# Designing a minibinder against an Amycolatopsis CATRA-Associated Small Protein domain-containing protein

Target: MTVLDPATTADALDVLAEIPLWTLAPAQWDAVTRDLGVLTDAVRYKETGDARAAVDRLLLAEPSRVTPIGAEPAVPAPPPVRERIALLVHALLGDGGDRRATGTR

Starting binder: SENELSEEELLDLIIDKAYEEGEDLYEFYEAEKRGDDEKAEKVFEKISSSSKRLAKVIRRYFRARRQQ

Folding the sequences together gives this model.
Amino acid sequence: MTVLDPATTADALDVLAEIPLWTLAPAQWDAVTRDLGVLTDAVRYKETGDARAAVDRLLLAEPSRVTPIGAEPAVPAPPPVRERIALLVHALLGDGGDRRATGTR
Amino acid sequence: SENELSEEELLDLIIDKAYEEGEDLYEFYEAEKRGDDEKAEKVFEKISSSSKRLAKVIRRYFRARRQQ
Repeated sequence: MTVLDPATTADALDVLAEIPLWTLAPAQWDAVTRDLGVLTDAVRYKETGDARAAVDRLLLAEPSRVTPIGAEPAVPAPPPVRERIALLVHALLGDGGDRRATGTR
Repeated sequence: SENELSEEELLDLIIDKAYEEGEDLYEFYEAEKRGDDEKAEKVFEKISSSSKRLAKVIRRYFRARRQQ
């Protein structure tokens, strides 16, 4: 099961909730996808350092400025990104542990 | 592992993001000056959101480095 420190888990969930609201150029979505993959692997293999690094890169991934002239147009999160985020959110919430730990009986 | 960030790499990311936010603040200023309210609002919302995330990263960086 995934074991991340609480601060990294909270920051991961925060940024994962925001990414679907972003508009980025396709090359920027490629970079986000790479970091989501790193986070996915880090959660799966319990690599806390990799997880923290991926979360920090994702927290800073959204450019604040509009896409420069000559770059491809910014687009919303592609469906594969949205799907990966959903899987990550479920993994980070500890699907099995959440059922037991929430006090819901 | 090869996906971790060294202290120097993390500081570089923080600095790069800070430069981007400075450019966005200038864009906000220019949009305000031109009266382009829609652009100004969009830029401000992006600055506000990104600044909160940047502050999280900066705070963790300094706490880890100096206080522990």

All structures and effects described here are computed, not measured, with each outcome judged from a modelled interface.

## p.Leu54Ile

Leu54, in the binder's fourth helix, rests against the target's Leu60. Replacing it with isoleucine is predicted to diminish binding, so the starting design remains the incumbent. The variant has no reliable pose to inspect, but a side chain that branches next to the backbone may fit this helical position poorly.

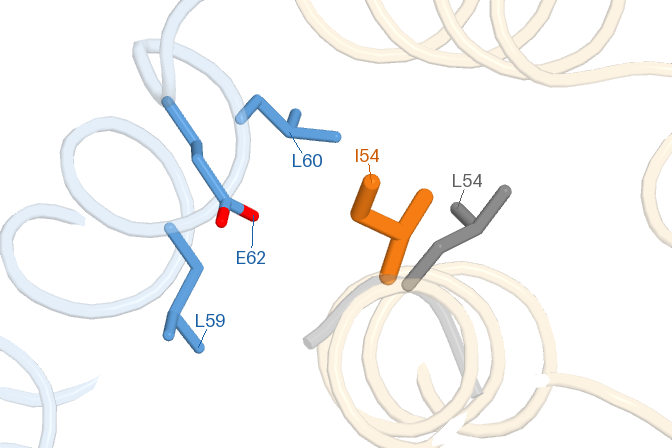
p.Leu54Ile beside target Leu59, Leu60 and Glu62, with the old side chain gray, the new one orange and target residues blue. The close-ups each come from a single predicted structure, whose polar contacts are dashed; only those that persist from model to model count as bonds in the text.

## p.Arg53Met

The binder's neighbouring Arg53 forms salt bridges with target Glu18 and Glu62, lies against Trp22 and Leu59, and hydrogen-bonds to the Leu59 backbone. Methionine here is predicted to diminish binding. It retains only packing against Glu18 and Leu59, which probably cannot repay the lost polar bonds in this setting.

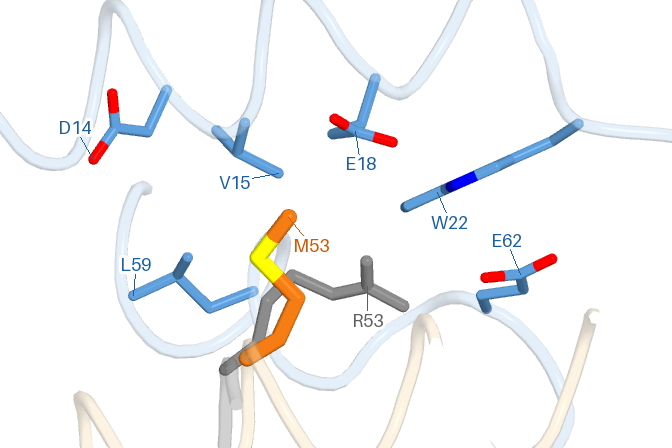
p.Arg53Met among target Glu18, Trp22, Leu59 and Glu62.

## p.Glu2Asn/p.Asn3Gly/p.Arg65Lys

Binder Asn3, in the N-terminal loop, touches target Val38 and Asp50 and makes a backbone hydrogen bond to Arg57. The binder's Glu2 and Arg65 have no stable contacts. Together the mutations are predicted to diminish binding sharply. No trustworthy pose emerges; losing the Asn3 side chain is a plausible cause, though it is not isolated.

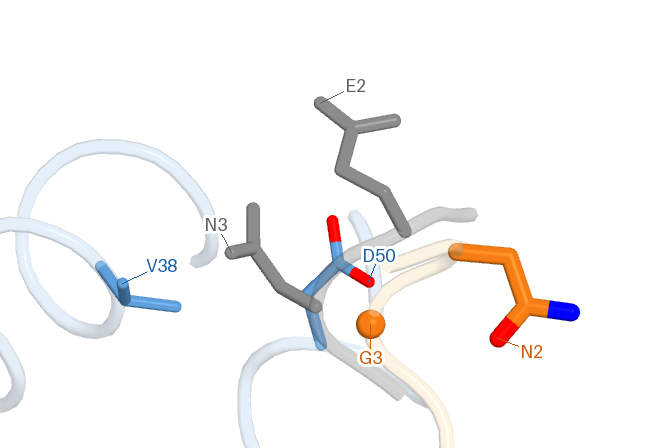
p.Asn3Gly and p.Glu2Asn near target Val38 and Asp50.

## p.Glu4Asp/p.Glu20Gln/p.Arg53Lys

Binder Glu4 sits against target Gly49 and the like-charged Asp50, Glu20 in the first helix grazes target residues 62 to 64, and Arg53 bridges the two target glutamates. Conservative as it looks, this set is predicted to diminish binding greatly. The placement becomes uncertain. Lysine may be unable to reproduce arginine's several bonds, but any of the three mutations could contribute.

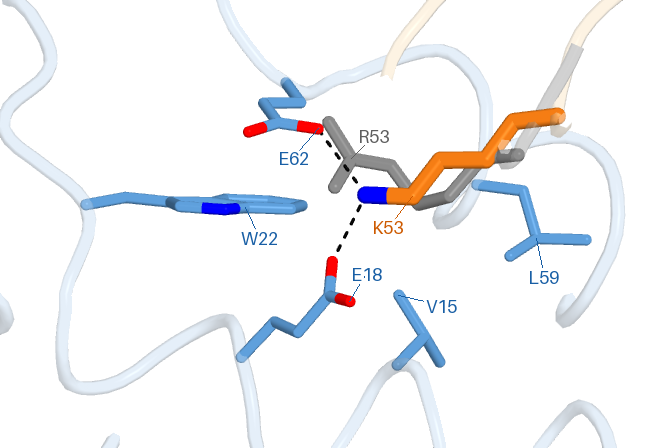
p.Arg53Lys with target Glu18, Trp22, Leu59 and Glu62.

## p.Asp24Glu

Asp24, in the loop after the binder's first helix, hydrogen-bonds to target Ser64 and touches Arg65. One extra methylene is predicted to diminish binding severely, and the complex can no longer be modelled with confidence. Since the charge is unchanged, I suspect this loop needs aspartate's shorter reach.

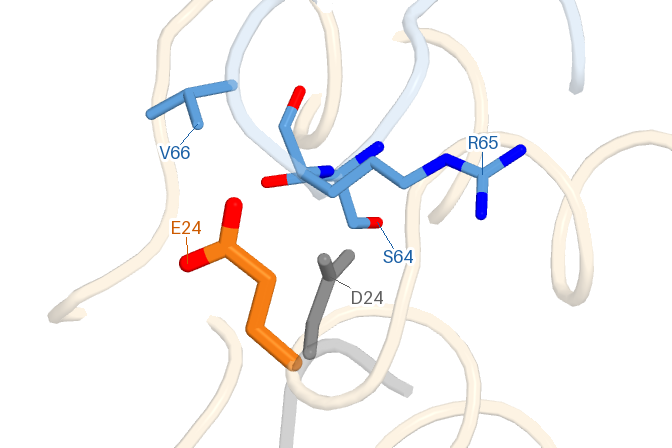
p.Asp24Glu near target Ser64 and Arg65, with the variant superposed on the earlier pose.

## p.Ser1Gly/p.Leu5Arg/p.Leu10Gly

Binder Ser1 hydrogen-bonds to target Asp50, while Leu5 and Leu10 lean on target Ala53 and Asp56, respectively. The trio is predicted to diminish binding by a wide margin. There is no dependable pose, but removing two leucines and putting glycine into the first helix could plausibly loosen this whole end.

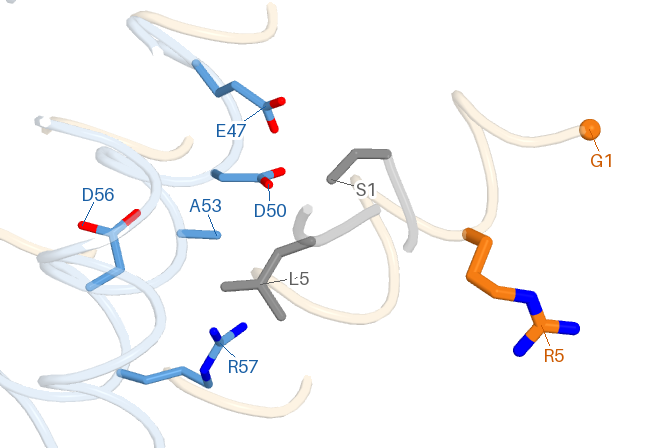
p.Leu5Arg and p.Ser1Gly near target Asp50, Ala53 and Arg57, with the variant superposed on the earlier pose.

## p.Glu21Gln/p.Lys52Pro/p.Arg53Met

Binder Glu21 just brushes target Ser64, Lys52 has no lasting contact, and Arg53 holds its salt bridges to target Glu18 and Glu62. This combination is predicted to boost binding strongly and becomes the incumbent.

The pose shifts. Met53 lies against target Val15, Glu18, Leu59 and Glu62, and binder Ser51 gains a hydrogen bond to Glu62. Gln21 and Pro52 contribute little direct contact. Because methionine alone was unfavorable, the gain seems to need one or both companions. Proline may fix the start of the fourth helix, where it is well tolerated, and glutamine removes a charge near the target's acidic Glu62.

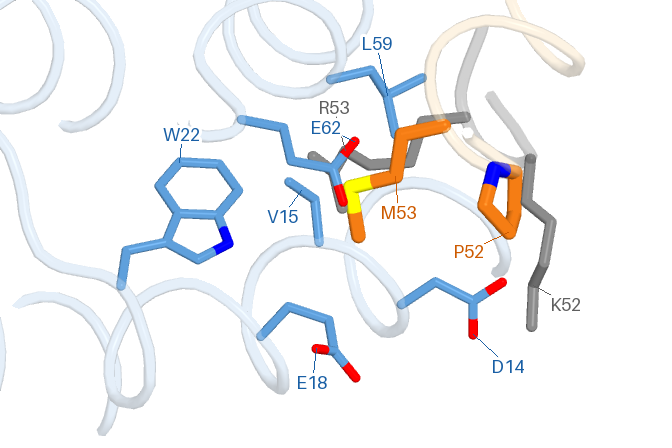
p.Arg53Met and p.Lys52Pro with target Val15, Glu18, Leu59 and Glu62.

## p.Asn3Gly/p.Glu20Thr/p.Ser50Glu

In the new incumbent, Asn3 touches target Gly49 and Asp50, Glu20 rests on target Ser64, and Ser50 in the third helix has no regular partner. Changing all three is predicted to diminish binding substantially. Glu50 reaches target Arg65, but Gly3 and Thr20 only skim the surface. The shortened side chains are the likelier culprits, although their effects cannot be separated.

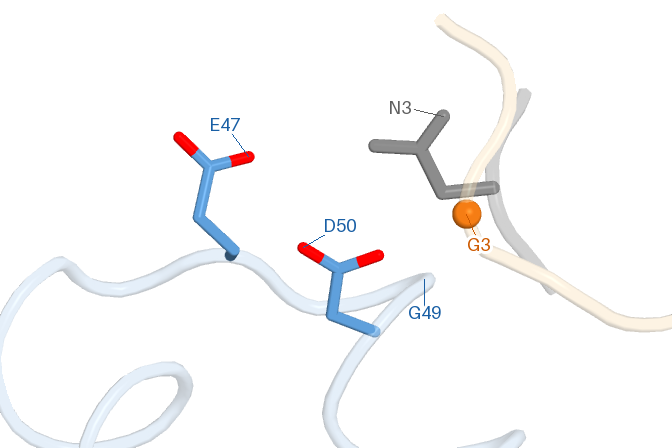
p.Asn3Gly near target Glu47, Gly49 and Asp50.

## p.Glu4Ala/p.Glu20Thr/p.Leu54Ile

Binder Glu4 now contacts target Gly49 and Arg52, Glu20 contacts Ser64, and Leu54 only grazes Leu60. These mutations are predicted to diminish binding markedly. Ala4 keeps little contact and Thr20 leaves Ser64, while Ile54 presses against target Leu60 and Glu62. Either the lost packing or an awkward isoleucine could be responsible.

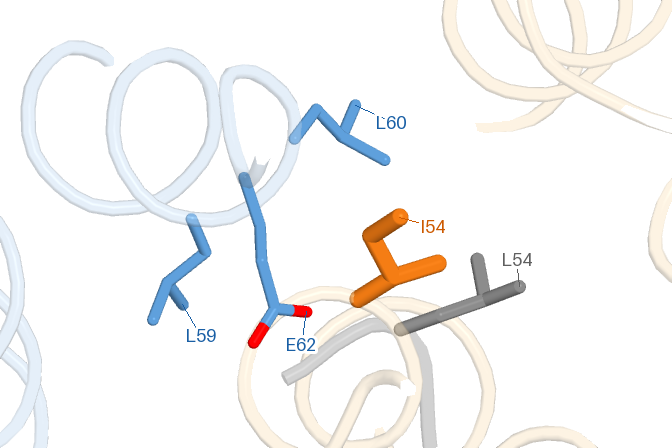
p.Leu54Ile, one of this variant's mutations, beside target Leu59, Leu60 and Glu62.

## p.Leu54Ile

Here the binder's Leu54, with its light touch on target Leu60, is changed alone. The mutation is predicted to diminish binding heavily, so it could account for the preceding result. Ile54 packs against target Leu60 and Glu62 and makes a backbone hydrogen bond to Glu62, while Ser51 loses its own bond there. The added contacts do not explain the decline; isoleucine's shape may disturb how the helix sits.

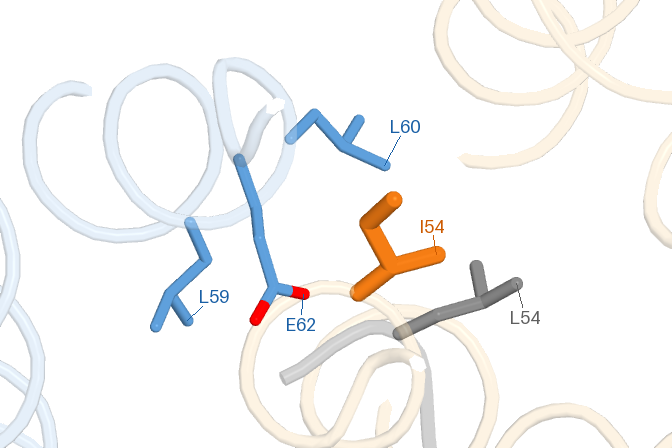
p.Leu54Ile with target Leu59, Leu60 and Glu62.

## p.Ile15Lys/p.Glu20Thr/p.Met53His

Binder Ile15 makes no persistent target contact, Glu20 meets target Ser64, and Met53 covers the patch around Val15 and Leu59. This variant is predicted to diminish binding considerably. Lys15 finds no partner, Thr20 again leaves Ser64, and His53 trades target Val15 for Asp14. A rigid, polar ring may suit this patch less than methionine, though the other mutations could share the blame.

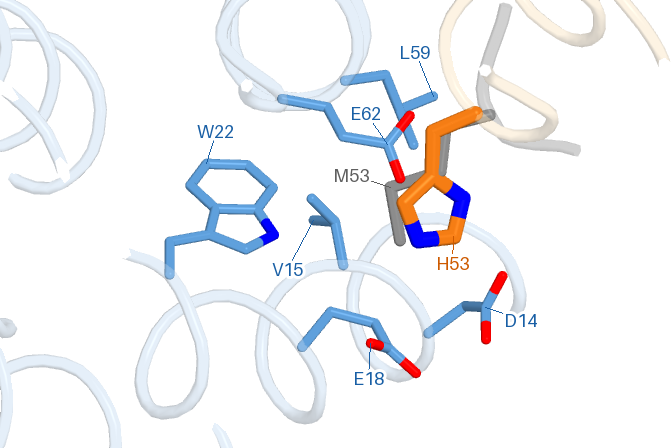
p.Met53His among target Asp14, Val15, Glu18, Leu59 and Glu62.

## p.Glu20Val/p.Ser51Ala/p.Ile58Pro

Binder Glu20 lies on target Ser64, Ser51 hydrogen-bonds to target Glu62, and Ile58 has no steady partner across the interface. The three mutations are predicted to diminish binding steeply. Val20 loses contact, Ala51 cannot make the hydroxyl's bond, and binder Arg60 loses packing against target Arg52 and Asp56. Proline in the middle of the fourth helix may well distort it.

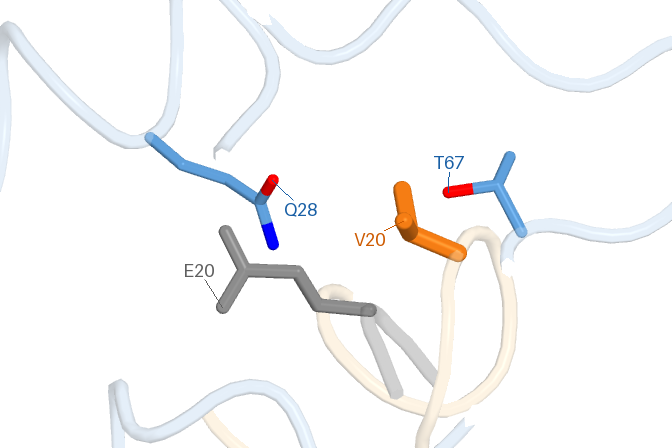
p.Glu20Val near target Gln28 and Thr67, with the old binder superposed on the new pose.

## p.Ser50Glu

The binder's Ser50, without a stable target contact, is now mutated alone. Glutamate is predicted to boost binding, and this variant takes over as incumbent. Glu50 forms a salt bridge with target Arg65, probably because it supplies both the reach and the charge that serine lacks. Ser51's hydrogen bond disappears here too, so it seems dispensable. The result also points to p.Asn3Gly or p.Glu20Thr as the liability in the earlier combination.

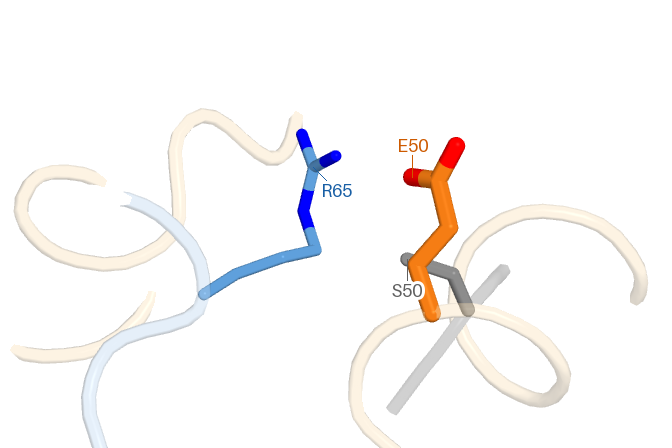
p.Ser50Glu beside target Arg65.

## p.Leu54Ile

In this incumbent, Leu54 makes a backbone hydrogen bond to target Glu62. Isoleucine is predicted to diminish binding drastically. It keeps that bond and adds packing on target Leu60 and Glu62, while the distant binder Asn3 and Glu4 lose contacts with target Val38 and Asp50. That is consistent with a branched residue altering the binder's seating, although the cause remains uncertain.

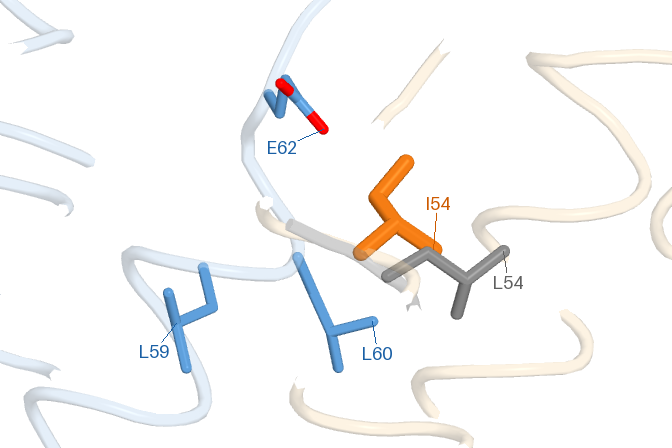
p.Leu54Ile in the Glu50 background, with target Leu59, Leu60 and Glu62.

## p.Glu2Asn

Glu2, in the binder's N-terminal loop, does not hold on to the target. Asparagine is predicted to leave binding essentially unchanged, and the incumbent stays. Asn2 is equally unengaged, which likely explains the indifference, though binder Pro52 loses a contact with target Glu62.

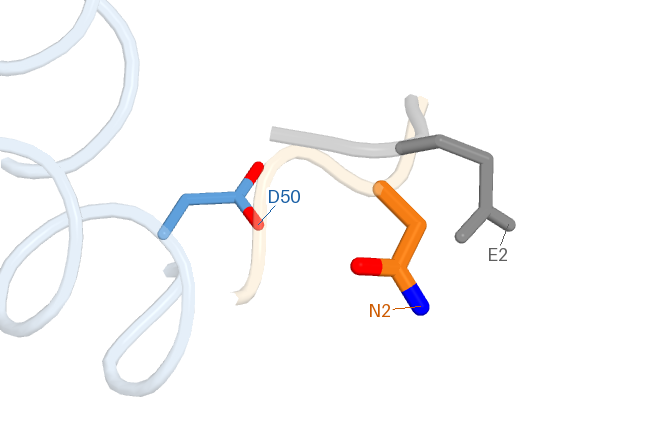
p.Glu2Asn near target Asp50.

## p.Glu4Ala

Binder Glu4 touches target Gly49 and Asp50, placing two negative charges close together. With alanine, predicted binding is about the same, so the mutation is not kept. Ala4 makes a backbone hydrogen bond to Asp50; that and the relieved repulsion may offset the lost packing.

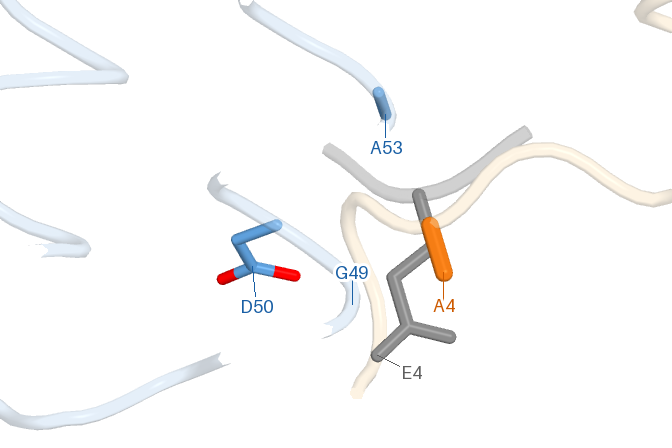
p.Glu4Ala with target Gly49, Asp50 and Ala53.

## What this target wants

The best design carries p.Glu21Gln/p.Ser50Glu/p.Lys52Pro/p.Arg53Met. It has a confidently modelled interface and is predicted to bind far better than the start.

Final binder: SENELSEEELLDLIIDKAYEQGEDLYEFYEAEKRGDDEKAEKVFEKISSESPMLAKVIRRYFRARRQQ

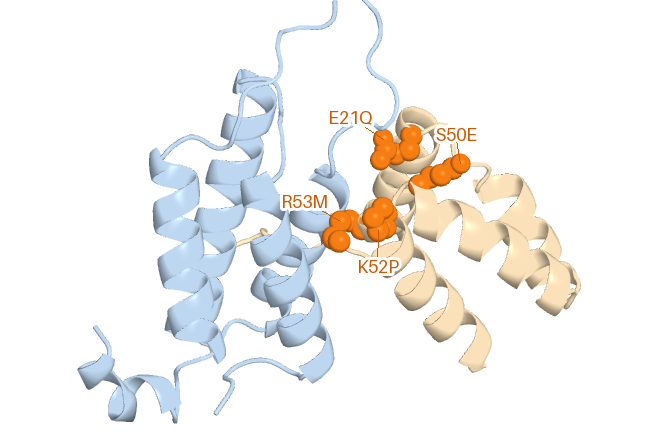
The final complex, with the target pale blue, the binder pale orange and side chains that differ from the start as orange spheres.

The predictions favor hydrophobic side chains over target Val15, Leu59 and Leu60, supplied by binder Leu13, Met53 and Val57, with methionine favored only in the company of Gln21 and Pro52. Complementary charges flank this patch: binder Lys56 pairs with target Asp11 and Asp14, Arg60 with Asp56, and Glu23 and Glu50 with Arg65. Binder Lys17 and Gln21 hydrogen-bond to the target's backbone between Leu60 and Arg65, while Asn3, Leu5 and Leu10 hold the other end. Many of these roles rest on modelled contacts alone.

The predictions argue most consistently against isoleucine at binder position 54, and also against lengthening Asp24, tested only in the starting design. Replacing Asn3 or Glu20, or putting glycine or proline mid-helix, fares poorly, but is seen only in combinations. Binder positions 2 and 4 tolerate the single mutations tried.